Mutating an antibody Fv against ribosomal protein uS15

The target is uS15, a protein of the small ribosomal subunit, from Leptospira biflexa serovar Patoc.

Target sequence: MITKEQKQQIIATFGSKPNDTGSAEVQIALLDSRIKDLTEHFKANKKDFHSRRGLIAMVNQRKSLLEYLKRSNLESYKKLIEKLGLRK

Starting Fv: VH: EVQLVQSGAEVKKPGESLKISCKGSGYGSIFGWMGWVRQMPGKGLEWMGLILLFDSDAEYSPSFQGQVTISADKSITTAYLQWSSLKASDTAMYYCAREEYEDDSSTISWGQGTLVTVSS VL: DIVMTQTPLSSPVTLGQPASISCRSSQSLLLSSGKNVLSWLQQRPGQPPRLLIYEGSNRYSGVPDRFSGSGAGTDFTLKISRVEAEDVGVYYCMQDLGTSWTFGGGTKVEIK

Predicted complex (target, then binder):
């Protein structure tokens, strides 16, 4: 689970304006942070099938948002995947 | 029905490098765990390491830490087992296996094995 | 590390008679869900391992009903009610609860 401070830092880092909570870039970055946290939980709890299903759903949601960003703003997409360490 | 297909048998000399593969078919989950298991001639099964395919994070048995490298390809369907410098004592059958997840249960599937022979 | 202790080392059996193989783990394999993270594997001569029993007692698809698994927590048993010639091989218990796998030492089942 990410903290309020971590969430605010993500909004500040990836947003285009103060309090930019609705942009695709911010939503993808928030999902990415949650995916990393839940992945570590899954590694420690391999038989937690509920959290595994939730992790898969978030990865699919992030993929959908990335596809949208790629169509709508290719330059932002390229910068974001590089910054998050994701593969095209 | 999950099939794990391993690369073919290898005959090598001491000091040579080697990389063997294990490819999963079907939807092994993006969070699929693959393991490598050694079986020396006439001996039991030895766990070598385990890799989460999604992020290529590998865990090694203490006996194999630093001796081999376990990796995955970017398509997250293939795991690899690699030696930088083979020894005669590496002669063995090597199996891959994958934890399979279905609803609220898990099983394990096995590859056919890769025989590695290291002799001078 | 979870240690898996398997007995007997060898089980010579007359055709049609039962065989029983024991596996003991150093830690409980019981999840809060009530499931035991314990598998039984069969390795016929010259073949890769194959899954027989998962979660302590569930037969995998295509496994004959003469194979049964029982036990919970730290003590598990595989039984073959009537041994057939095709049952010759080595049997292993296995756990995959955490970030490592552990195998029992194996039990060779052979026809005497």
């Amino acid at each position: 689970m990410i903290t309020k401070e971590q969430k605010q830092q993500i909004i500040a880092t990836f947003g285009s304006k103060p309090n930019d909570t609705g942009s695709a870039e911010v939503q993808i970055a928030l999902l990415d942070s949650r995916i990393k946290d839940l992945t570590e939980h899954f590694k420690a709890n391999k038989k937690d099938f509920h959290s595994r299903r939730g992790l898969i759903a978030m990865v699919n949601q992030r993929k959908s948002l990335l596809e949208y960003l790629k169509r709508s703003n290719l330059e932002s997409y390229k910068k974001l995947i590089e910054k998050l360490g994701l593969r095209k | 029905e999950v099939q794990l297909v391993q690369s073919g048998a290898e005959v090598k000399k001491p000091g040579e490098s080697l990389k063997i593969s294990c490819k999963g078919s079907g939807y092994g989950s993006i969070f699929g765990w693959m393991g490598w298991v050694r079986q020396m001639p006439g001996k039991g099964l030895e766990w070598m390491g385990l890799i989460l395919l999604f992020d290529s994070d590998a865990e090694y048995s203490p006996s194999f830490q630093g001796q081999v490298t376990i990796s995955a390809d970017k398509s997250i369907t293939t795991a690899y087992l690699q030696w930088s410098s083979l020894k005669a004592s590496d002669t063995a059958m090597y199996y891959c296996a994958r934890e399979e997840y279905e609803d609220d249960s898990s099983t394990i599937s096995w590859g056919q094995g890769t025989l590695v022979t290291v002799s001078s | 590390d979870i240690v898996m202790t398997q007995t007997p080392l060898s089980s010579p059996v007359t055709l049609g008679q039962p065989a029983s193989i024991s596996c003991r783990s150093s830690q409980s394999l019981l999840l809060s869900s009530g499931k035991n993270v314990l598998s039984w594997l069969q390795q016929r001569p010259g073949q890769p391992p194959r899954l027989l029993i998962y979660e302590g007692s569930n037969r995998y698809s295509g496994v004959p009903d003469r194979f049964s698994g029982s036990g919970a927590g730290t003590d598990f048993t595989l039984k073959i009610s009537r041994v057939e010639a095709e049952d010759v091989g080595v049997y292993y218990c296995m756990q995959d609860l955490g970030t490592s796998w552990t195998f029992g030492g194996g039990t060779k089942v052979e026809i005497k």

The site is mostly helical. It combines hydrophobic side chains (Ile35, Phe42, Phe49, Leu55, Ile56, Val59) with basic ones (Lys43, Arg52, Arg53 and, in a loop, Lys46 and Lys47). Binder residues are marked VH or VL, and unmarked residues belong to the target. Numbering is sequential along each chain and follows no antibody scheme. All structures and outcomes here are computed rather than measured, so real binding may differ.

1. What is the effect of VH Asp103Trp on affinity? The aspartate, in CDR-H3, makes a backbone hydrogen bond with Arg53. Prediction: no discernible effect, so the starting design stays. Tryptophan keeps that bond and rests against Arg53, while VH Asp104 loses its salt bridge to the same arginine. Gains and losses may cancel.

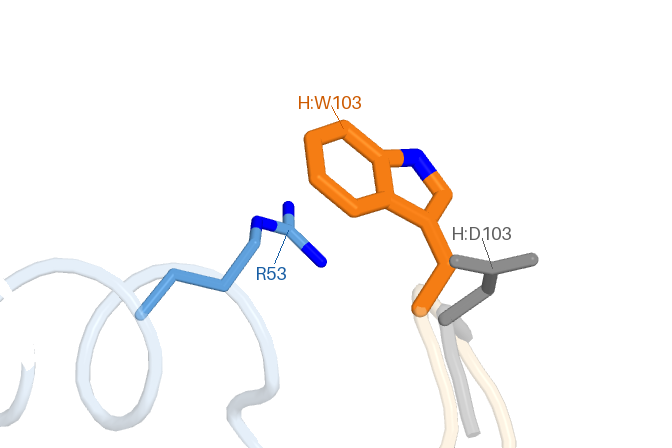
VH Asp103Trp beside Arg53, with the old side chain gray, the new one orange and the target blue. In every panel, a dashed line is a polar contact in that particular model; the text counts only contacts that most of the models share.

2. Is VH Phe31Tyr + VH Leu52Asp affinity-enhancing, affinity-reducing or affinity-neutral? The phenylalanine lies against Phe42, Leu55, Ile56 and Val59, and the leucine against Lys43. Prediction: strongly affinity-reducing. No reliable binding pose emerges. Burying a hydroxyl or a charge near the hydrophobic patch may be costly, but neither mutation can be singled out.

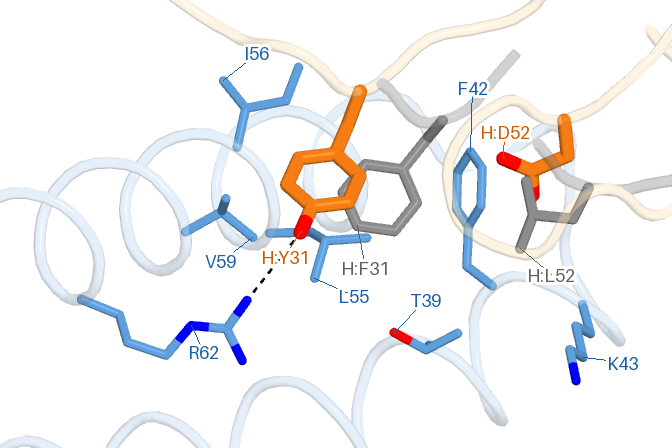
VH Phe31Tyr + VH Leu52Asp with Phe42, Lys43, Leu55, Ile56 and Val59.

3. Does VH Asp104Glu give better affinity than the best design so far? The aspartate forms a salt bridge with Arg53. Prediction: no, about equal affinity, and it is not kept. The longer glutamate only grazes Phe49, His50 and Arg53, which suggests that this particular bridge is dispensable.

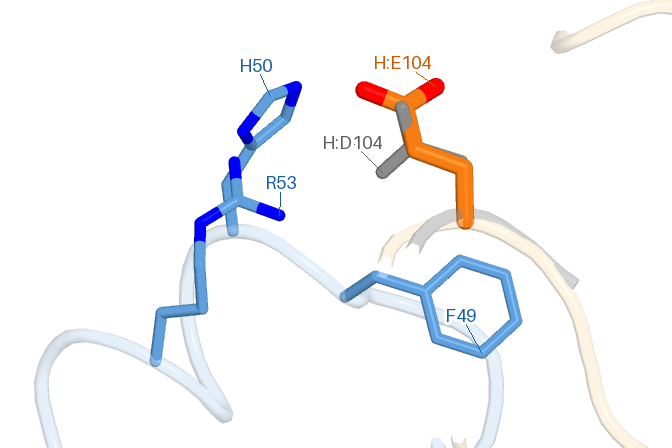
VH Asp104Glu with Phe49, His50 and Arg53.

4. Does VL Gly98Ser do anything to binding at all? This CDR-L3 glycine has a backbone hydrogen bond with Lys46. Prediction: yes, it strengthens binding slightly and is carried forward. Serine makes the same bond, so the contacts leave the gain unexplained. It may steady the loop, being less flexible than glycine.

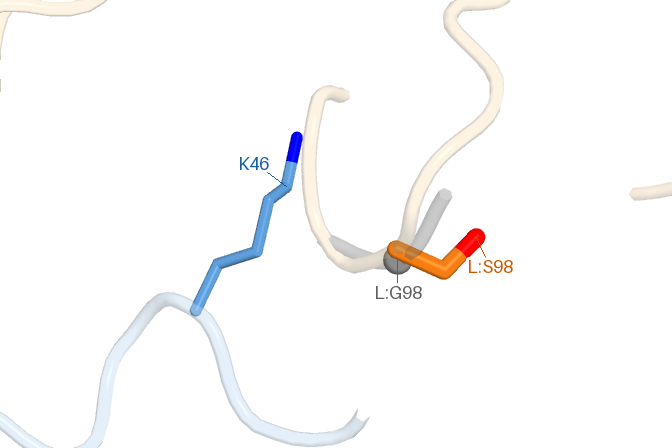
VL Gly98Ser beside Lys46.

5. How does VH Phe54His fare against the best design so far? The CDR-H2 phenylalanine touches Ile35 and Val59. Prediction: it fares worse. Histidine contacts Leu55 and Val59 and hydrogen-bonds with Thr39 and Arg87, but leaves Ile35, while VH Phe31 loses Val59. The polar bonds apparently do not repay the disturbed hydrophobic packing.

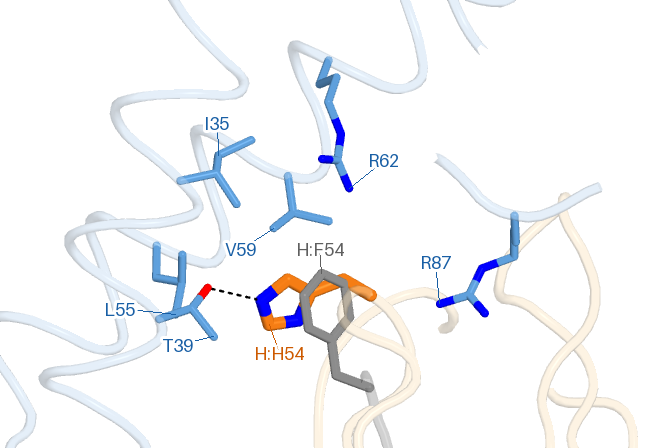
VH Phe54His with Ile35, Thr39, Leu55, Val59 and Arg87.

6. How does VH Tyr101Glu + VL Asp96Trp affect affinity? The tyrosine sits against Phe42, Phe49 and Arg52, and the aspartate pairs with Lys47 and makes a backbone hydrogen bond with Lys46. Prediction: affinity decreases sharply. The binder cannot be placed with confidence. Losing the aromatic packing, the charge pair or both could be responsible.

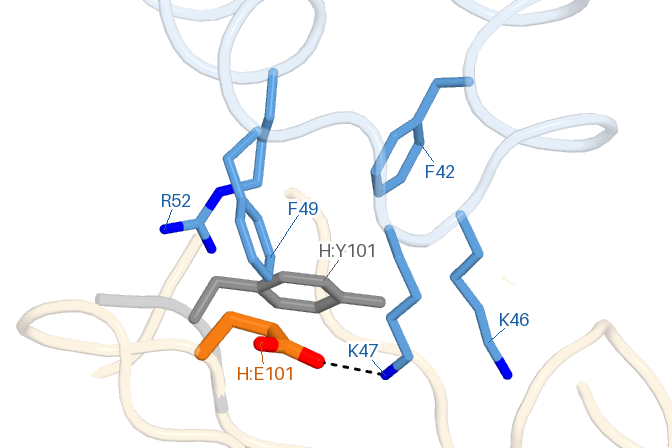
VH Tyr101Glu with Phe42, Lys46, Lys47, Phe49 and Arg52.

7. Is VH Asp103Gly enhancing, reducing or neutral for affinity? The aspartate's contact is its backbone hydrogen bond with Arg53. Prediction: affinity-neutral, and not adopted. Glycine preserves the bond, so the side chain seems to contribute little.

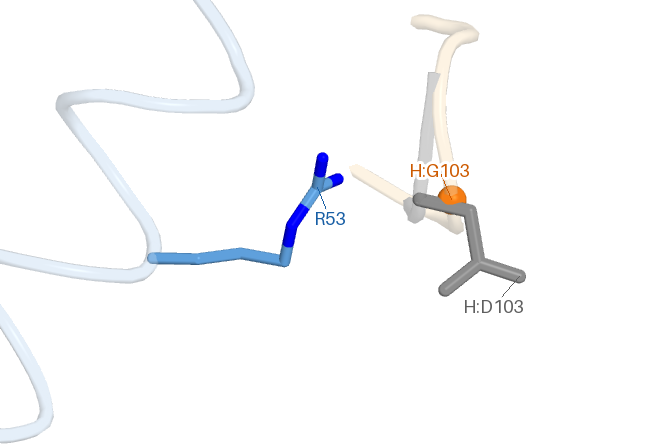
VH Asp103Gly beside Arg53.

8. Does VH Asp103Glu, at that same backbone contact with Arg53, improve on the best design so far? Prediction: no, affinity is about equal, and aspartate stays. The bond persists, as it does with tryptophan and glycine, consistent with a position indifferent to size and charge.

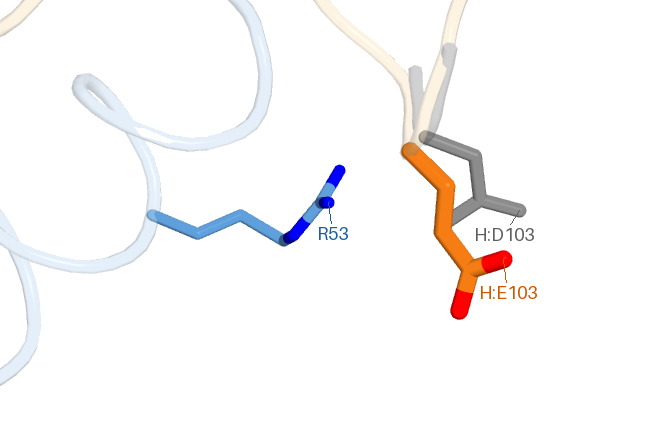
VH Asp103Glu beside Arg53.

9. Does VH Asp103Gly + VL Gly56Ala change binding at all? The aspartate has its backbone bond with Arg53, while the CDR-L2 glycine has no lasting target contact. Prediction: not really, and the pair is set aside. The bond survives and alanine gains no steady contact, so its methyl group probably adds nothing to the interface.

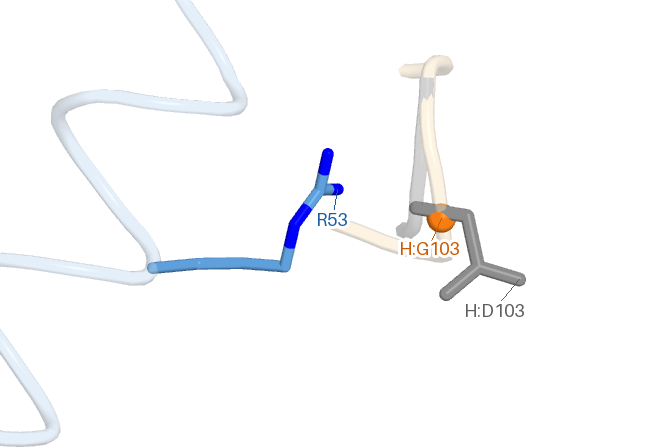
VH Asp103Gly next to Arg53.

10. How does VH Asp103Gly + VL Leu97Ile compare with the best design so far? The aspartate hydrogen-bonds with Arg53, and the leucine just brushes Lys46. Prediction: it fares about equally and is not kept. Here glycine only skims Phe49, and isoleucine lightly touches Lys46 and Lys47. Both side chains appear peripheral.

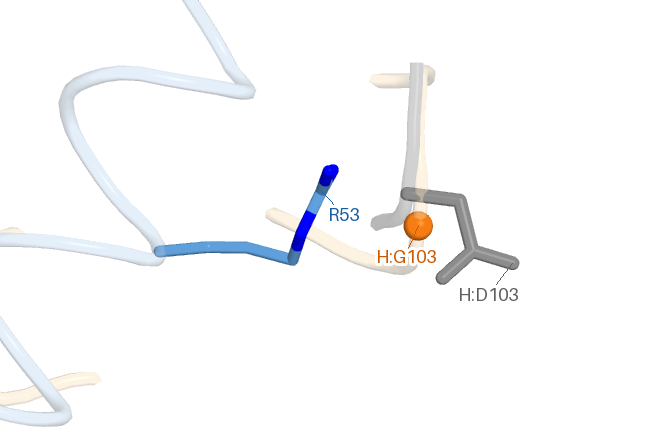
VH Asp103Gly shown with Arg53.

11. What does VL Asp96Gln do to affinity? The aspartate has a salt bridge with Lys47 and a backbone hydrogen bond with Lys46. Prediction: affinity decreases greatly. The model finds no dependable pose. Glutamine is polar but longer and uncharged, so this single mutation points to the carboxylate at Lys47 as an anchor. That loss could also account for design 6.

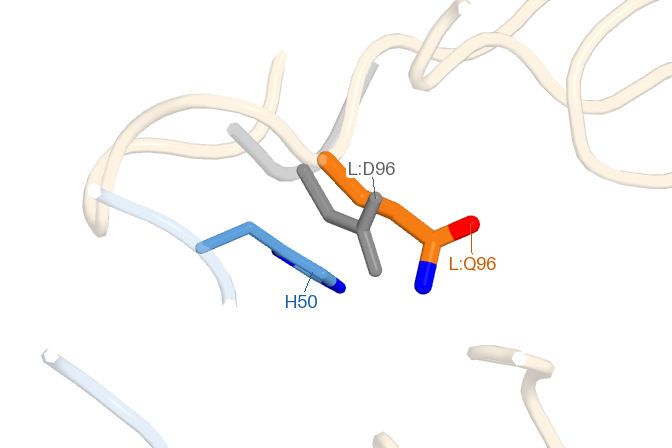
VL Asp96Gln with His50, the old binder laid onto the new pose.

12. Does VH Phe31Tyr + VL Ser98Trp count as enhancing, reducing or neutral? The phenylalanine covers Phe42, Leu55, Ile56 and Val59, and the serine has a backbone bond with Lys46. Prediction: strongly affinity-reducing. No convincing complex forms. VH Phe31Tyr, shared with design 2, is a suspect, but the bulk of tryptophan beside the lysine loop could matter too.

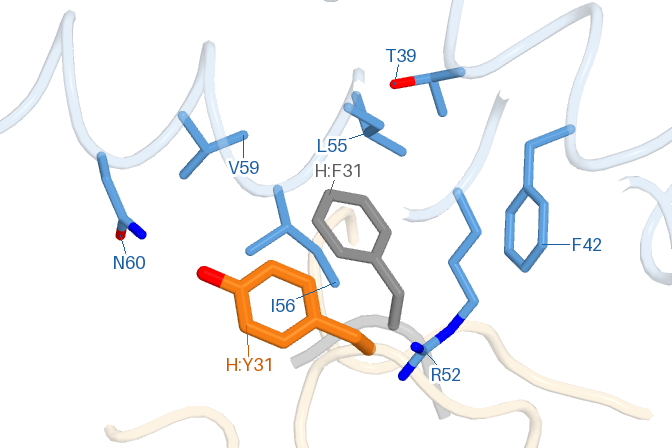
VH Phe31Tyr with Phe42, Arg52, Leu55, Ile56 and Val59.

13. Does VH Phe31Asn + VH Glu99Trp give better affinity than the best design so far? The phenylalanine occupies the same hydrophobic patch, and the glutamate lies against Lys46 in a salt bridge. Prediction: no, far poorer affinity. The pose is too uncertain to read. The pair removes both nonpolar surface and a complementary charge, and either may explain the drop.

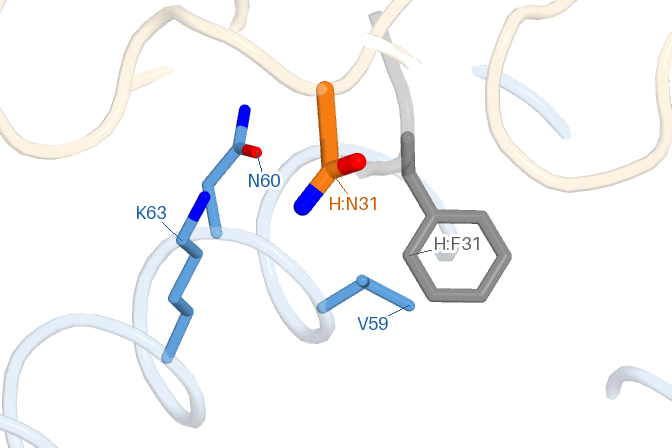
VH Phe31Asn with Val59, Asn60 and Lys63, the old binder laid onto the new pose.

14. Does VH Glu99Asp + VH Ser106Tyr + VL Leu97Gln do anything to binding? The glutamate pairs with Lys46, the serine hydrogen-bonds to Lys47 and touches Phe49, and the leucine grazes Lys46. Prediction: yes, it weakens binding greatly. The shorter aspartate pairs with Arg52 instead, tyrosine lies against Lys47, Phe49 and Arg52, and glutamine scarcely reaches Lys47. VL Asp96 and VL Ser98 both lose their backbone bonds with Lys46. Releasing that lysine is a likely cause, though no single mutation can be blamed.

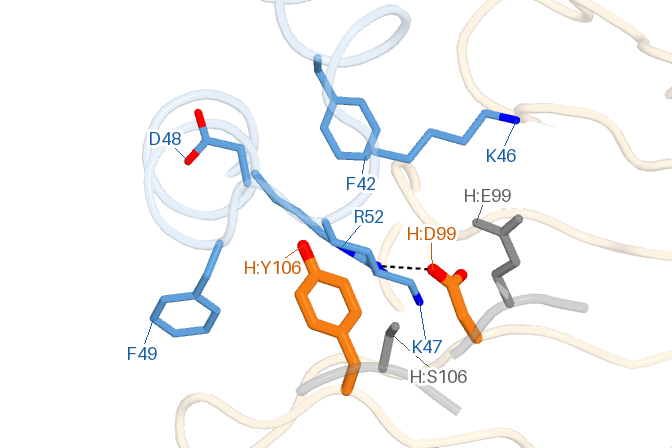
VH Glu99Asp + VH Ser106Tyr with Lys46, Lys47, Phe49 and Arg52.

15. How does VH Asp104Leu, which replaces the salt-bridge partner of Arg53, fare against the best design so far? Prediction: it fares worse. Leucine makes only glancing contact with Phe49 and His50, and VH Asp103 loses its backbone bond with Arg53. Since glutamate gives up the bridge without penalty in design 3, a negative or polar group near this basic surface may matter more than the bridge itself.

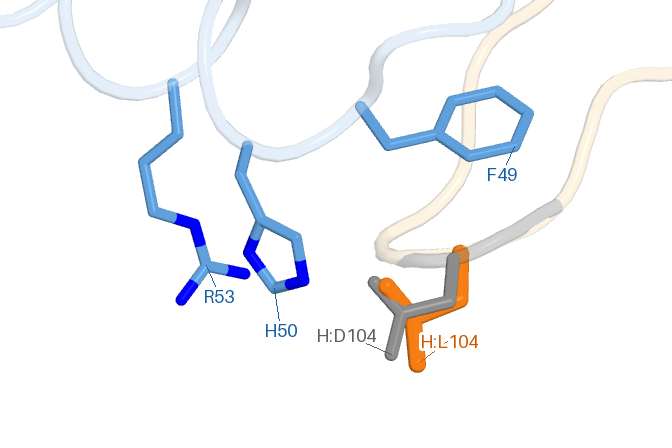
VH Asp104Leu with Phe49, His50 and Arg53.

16. What is the effect of VH Gly32Asp + VH Asp103Gly on affinity? The CDR-H1 glycine has no steady target contact, and the aspartate has its backbone bond with Arg53. Prediction: affinity increases, and both mutations are carried forward. VH Asp32 forms a salt bridge with Arg52, VH Gly103 keeps the Arg53 bond, and VH Tyr101 gains a hydrogen bond to the backbone of Lys46. Because VH Asp103Gly alone is neutral in design 7, the new charge pair probably supplies the gain.

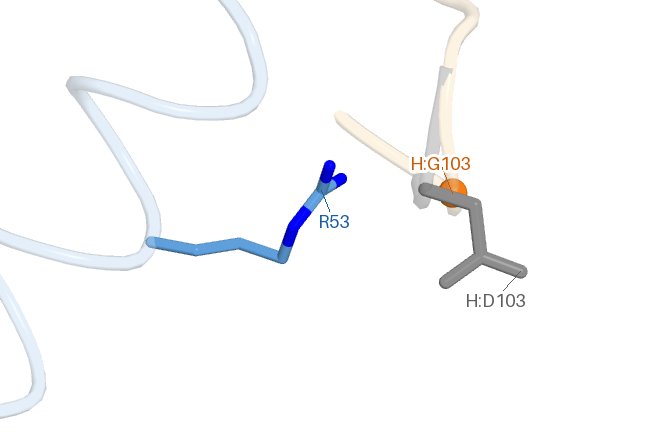
VH Asp103Gly alongside Arg53.

17. Is VL Leu31Glu affinity-enhancing, affinity-reducing or affinity-neutral? This CDR-L1 leucine rests on Lys47. Prediction: affinity-neutral, so leucine stays. Glutamate also rests on Lys47 but forms no salt bridge. Placing an acid near a lysine seems insufficient, perhaps because VL Asp96 already pairs with this one.

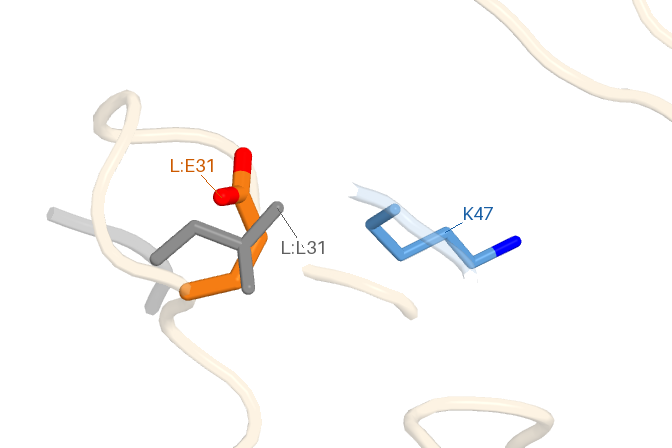
VL Leu31Glu beside Lys47.

18. Does VH Leu52Phe + VL Ser33Asp + VL Tyr60Phe alter binding at all? The leucine touches Phe42 and Lys43, while neither VL residue contacts the target consistently. Prediction: yes, it strengthens binding slightly, and all three are carried forward. VH Phe52 keeps both contacts and adds Leu55 and Thr39, the latter lost by VH Phe54. The new VL residues still make no steady contact. Fuller packing by the ring is a plausible reason, but no design isolates it.

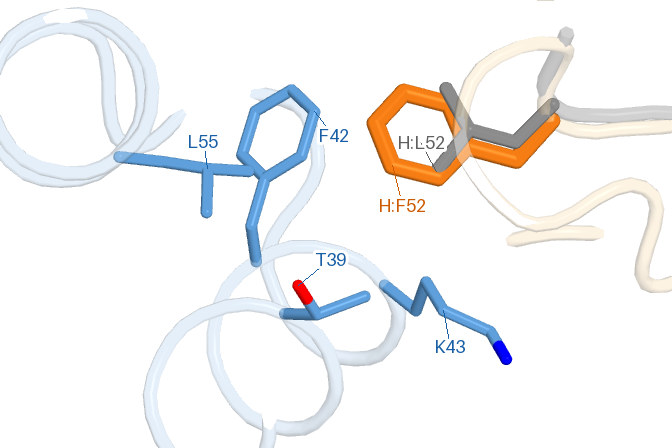
VH Leu52Phe with Thr39, Phe42, Lys43 and Leu55.

19. How does VL Asp96Gln + VL Thr99Asp fare against the best design so far? The aspartate holds Lys47 by a salt bridge and Lys46 by a backbone bond, and the threonine just brushes Lys43 and Lys46. Prediction: it fares worse. Glutamine hardly meets Lys47. VL Asp99 and VH Glu59 gain salt bridges with Lys46, while VH Glu99 loses its own. New pairs at Lys46 apparently cannot replace the one at Lys47. The loss is milder than in design 11, though the parent designs also differ.

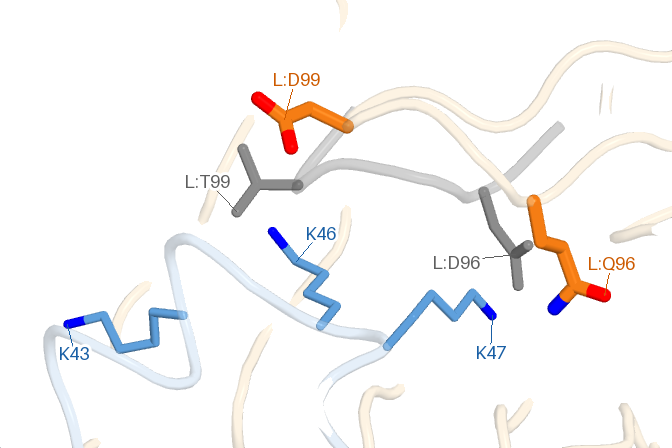
VL Asp96Gln + VL Thr99Asp with Lys43, Lys46 and Lys47.

The best design overall is design 18, which carries VH Gly32Asp + VH Leu52Phe + VH Asp103Gly + VL Ser33Asp + VL Tyr60Phe + VL Gly98Ser. It is predicted to bind far better than the starting Fv, with moderate confidence in the modelled interface.

Final Fv: VH: EVQLVQSGAEVKKPGESLKISCKGSGYGSIFDWMGWVRQMPGKGLEWMGLIFLFDSDAEYSPSFQGQVTISADKSITTAYLQWSSLKASDTAMYYCAREEYEGDSSTISWGQGTLVTVSS VL: DIVMTQTPLSSPVTLGQPASISCRSSQSLLLSDGKNVLSWLQQRPGQPPRLLIYEGSNRFSGVPDRFSGSGAGTDFTLKISRVEAEDVGVYYCMQDLSTSWTFGGGTKVEIK

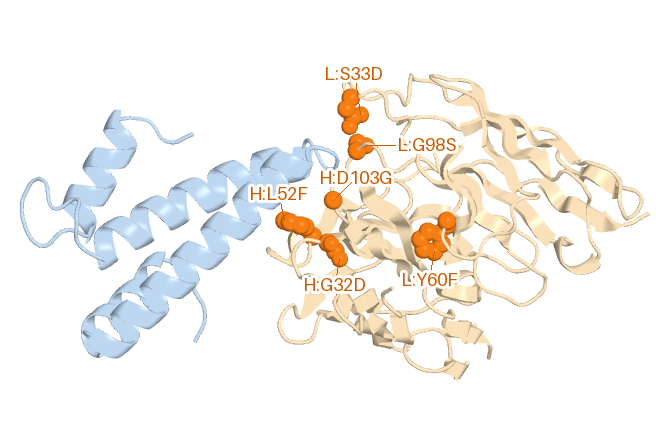
The whole final complex, with the target pale blue, the binder pale orange and the side chains that differ from the start as orange spheres.

The predictions favor a binder that meets this target's basic residues with well-placed acids. The clearest case is VL Asp96 at Lys47, followed by VH Asp32 at Arg52. VH Glu99 pairs with Lys46, VH Asp55 and VH Asp57 pair with Lys43, and either acid serves at VH position 104 near Arg53. Serine is slightly preferred to glycine at VL position 98, beside Lys46, whereas VH position 103 accepts very different side chains.

They also favor aromatic rings over the hydrophobic face: VH Phe31 on Leu55, Ile56 and Val59, VH Phe54 on Ile35 and Val59, and VH Trp33, VH Phe52 and VH Tyr101 around Phe42. Of these, only VH Phe54 is tested by a mutation on its own. The changes to avoid, as modelled, are making this aromatic cluster more polar, putting leucine at VH position 104, loosening the bonds around Lys46 and removing the charge of VL Asp96.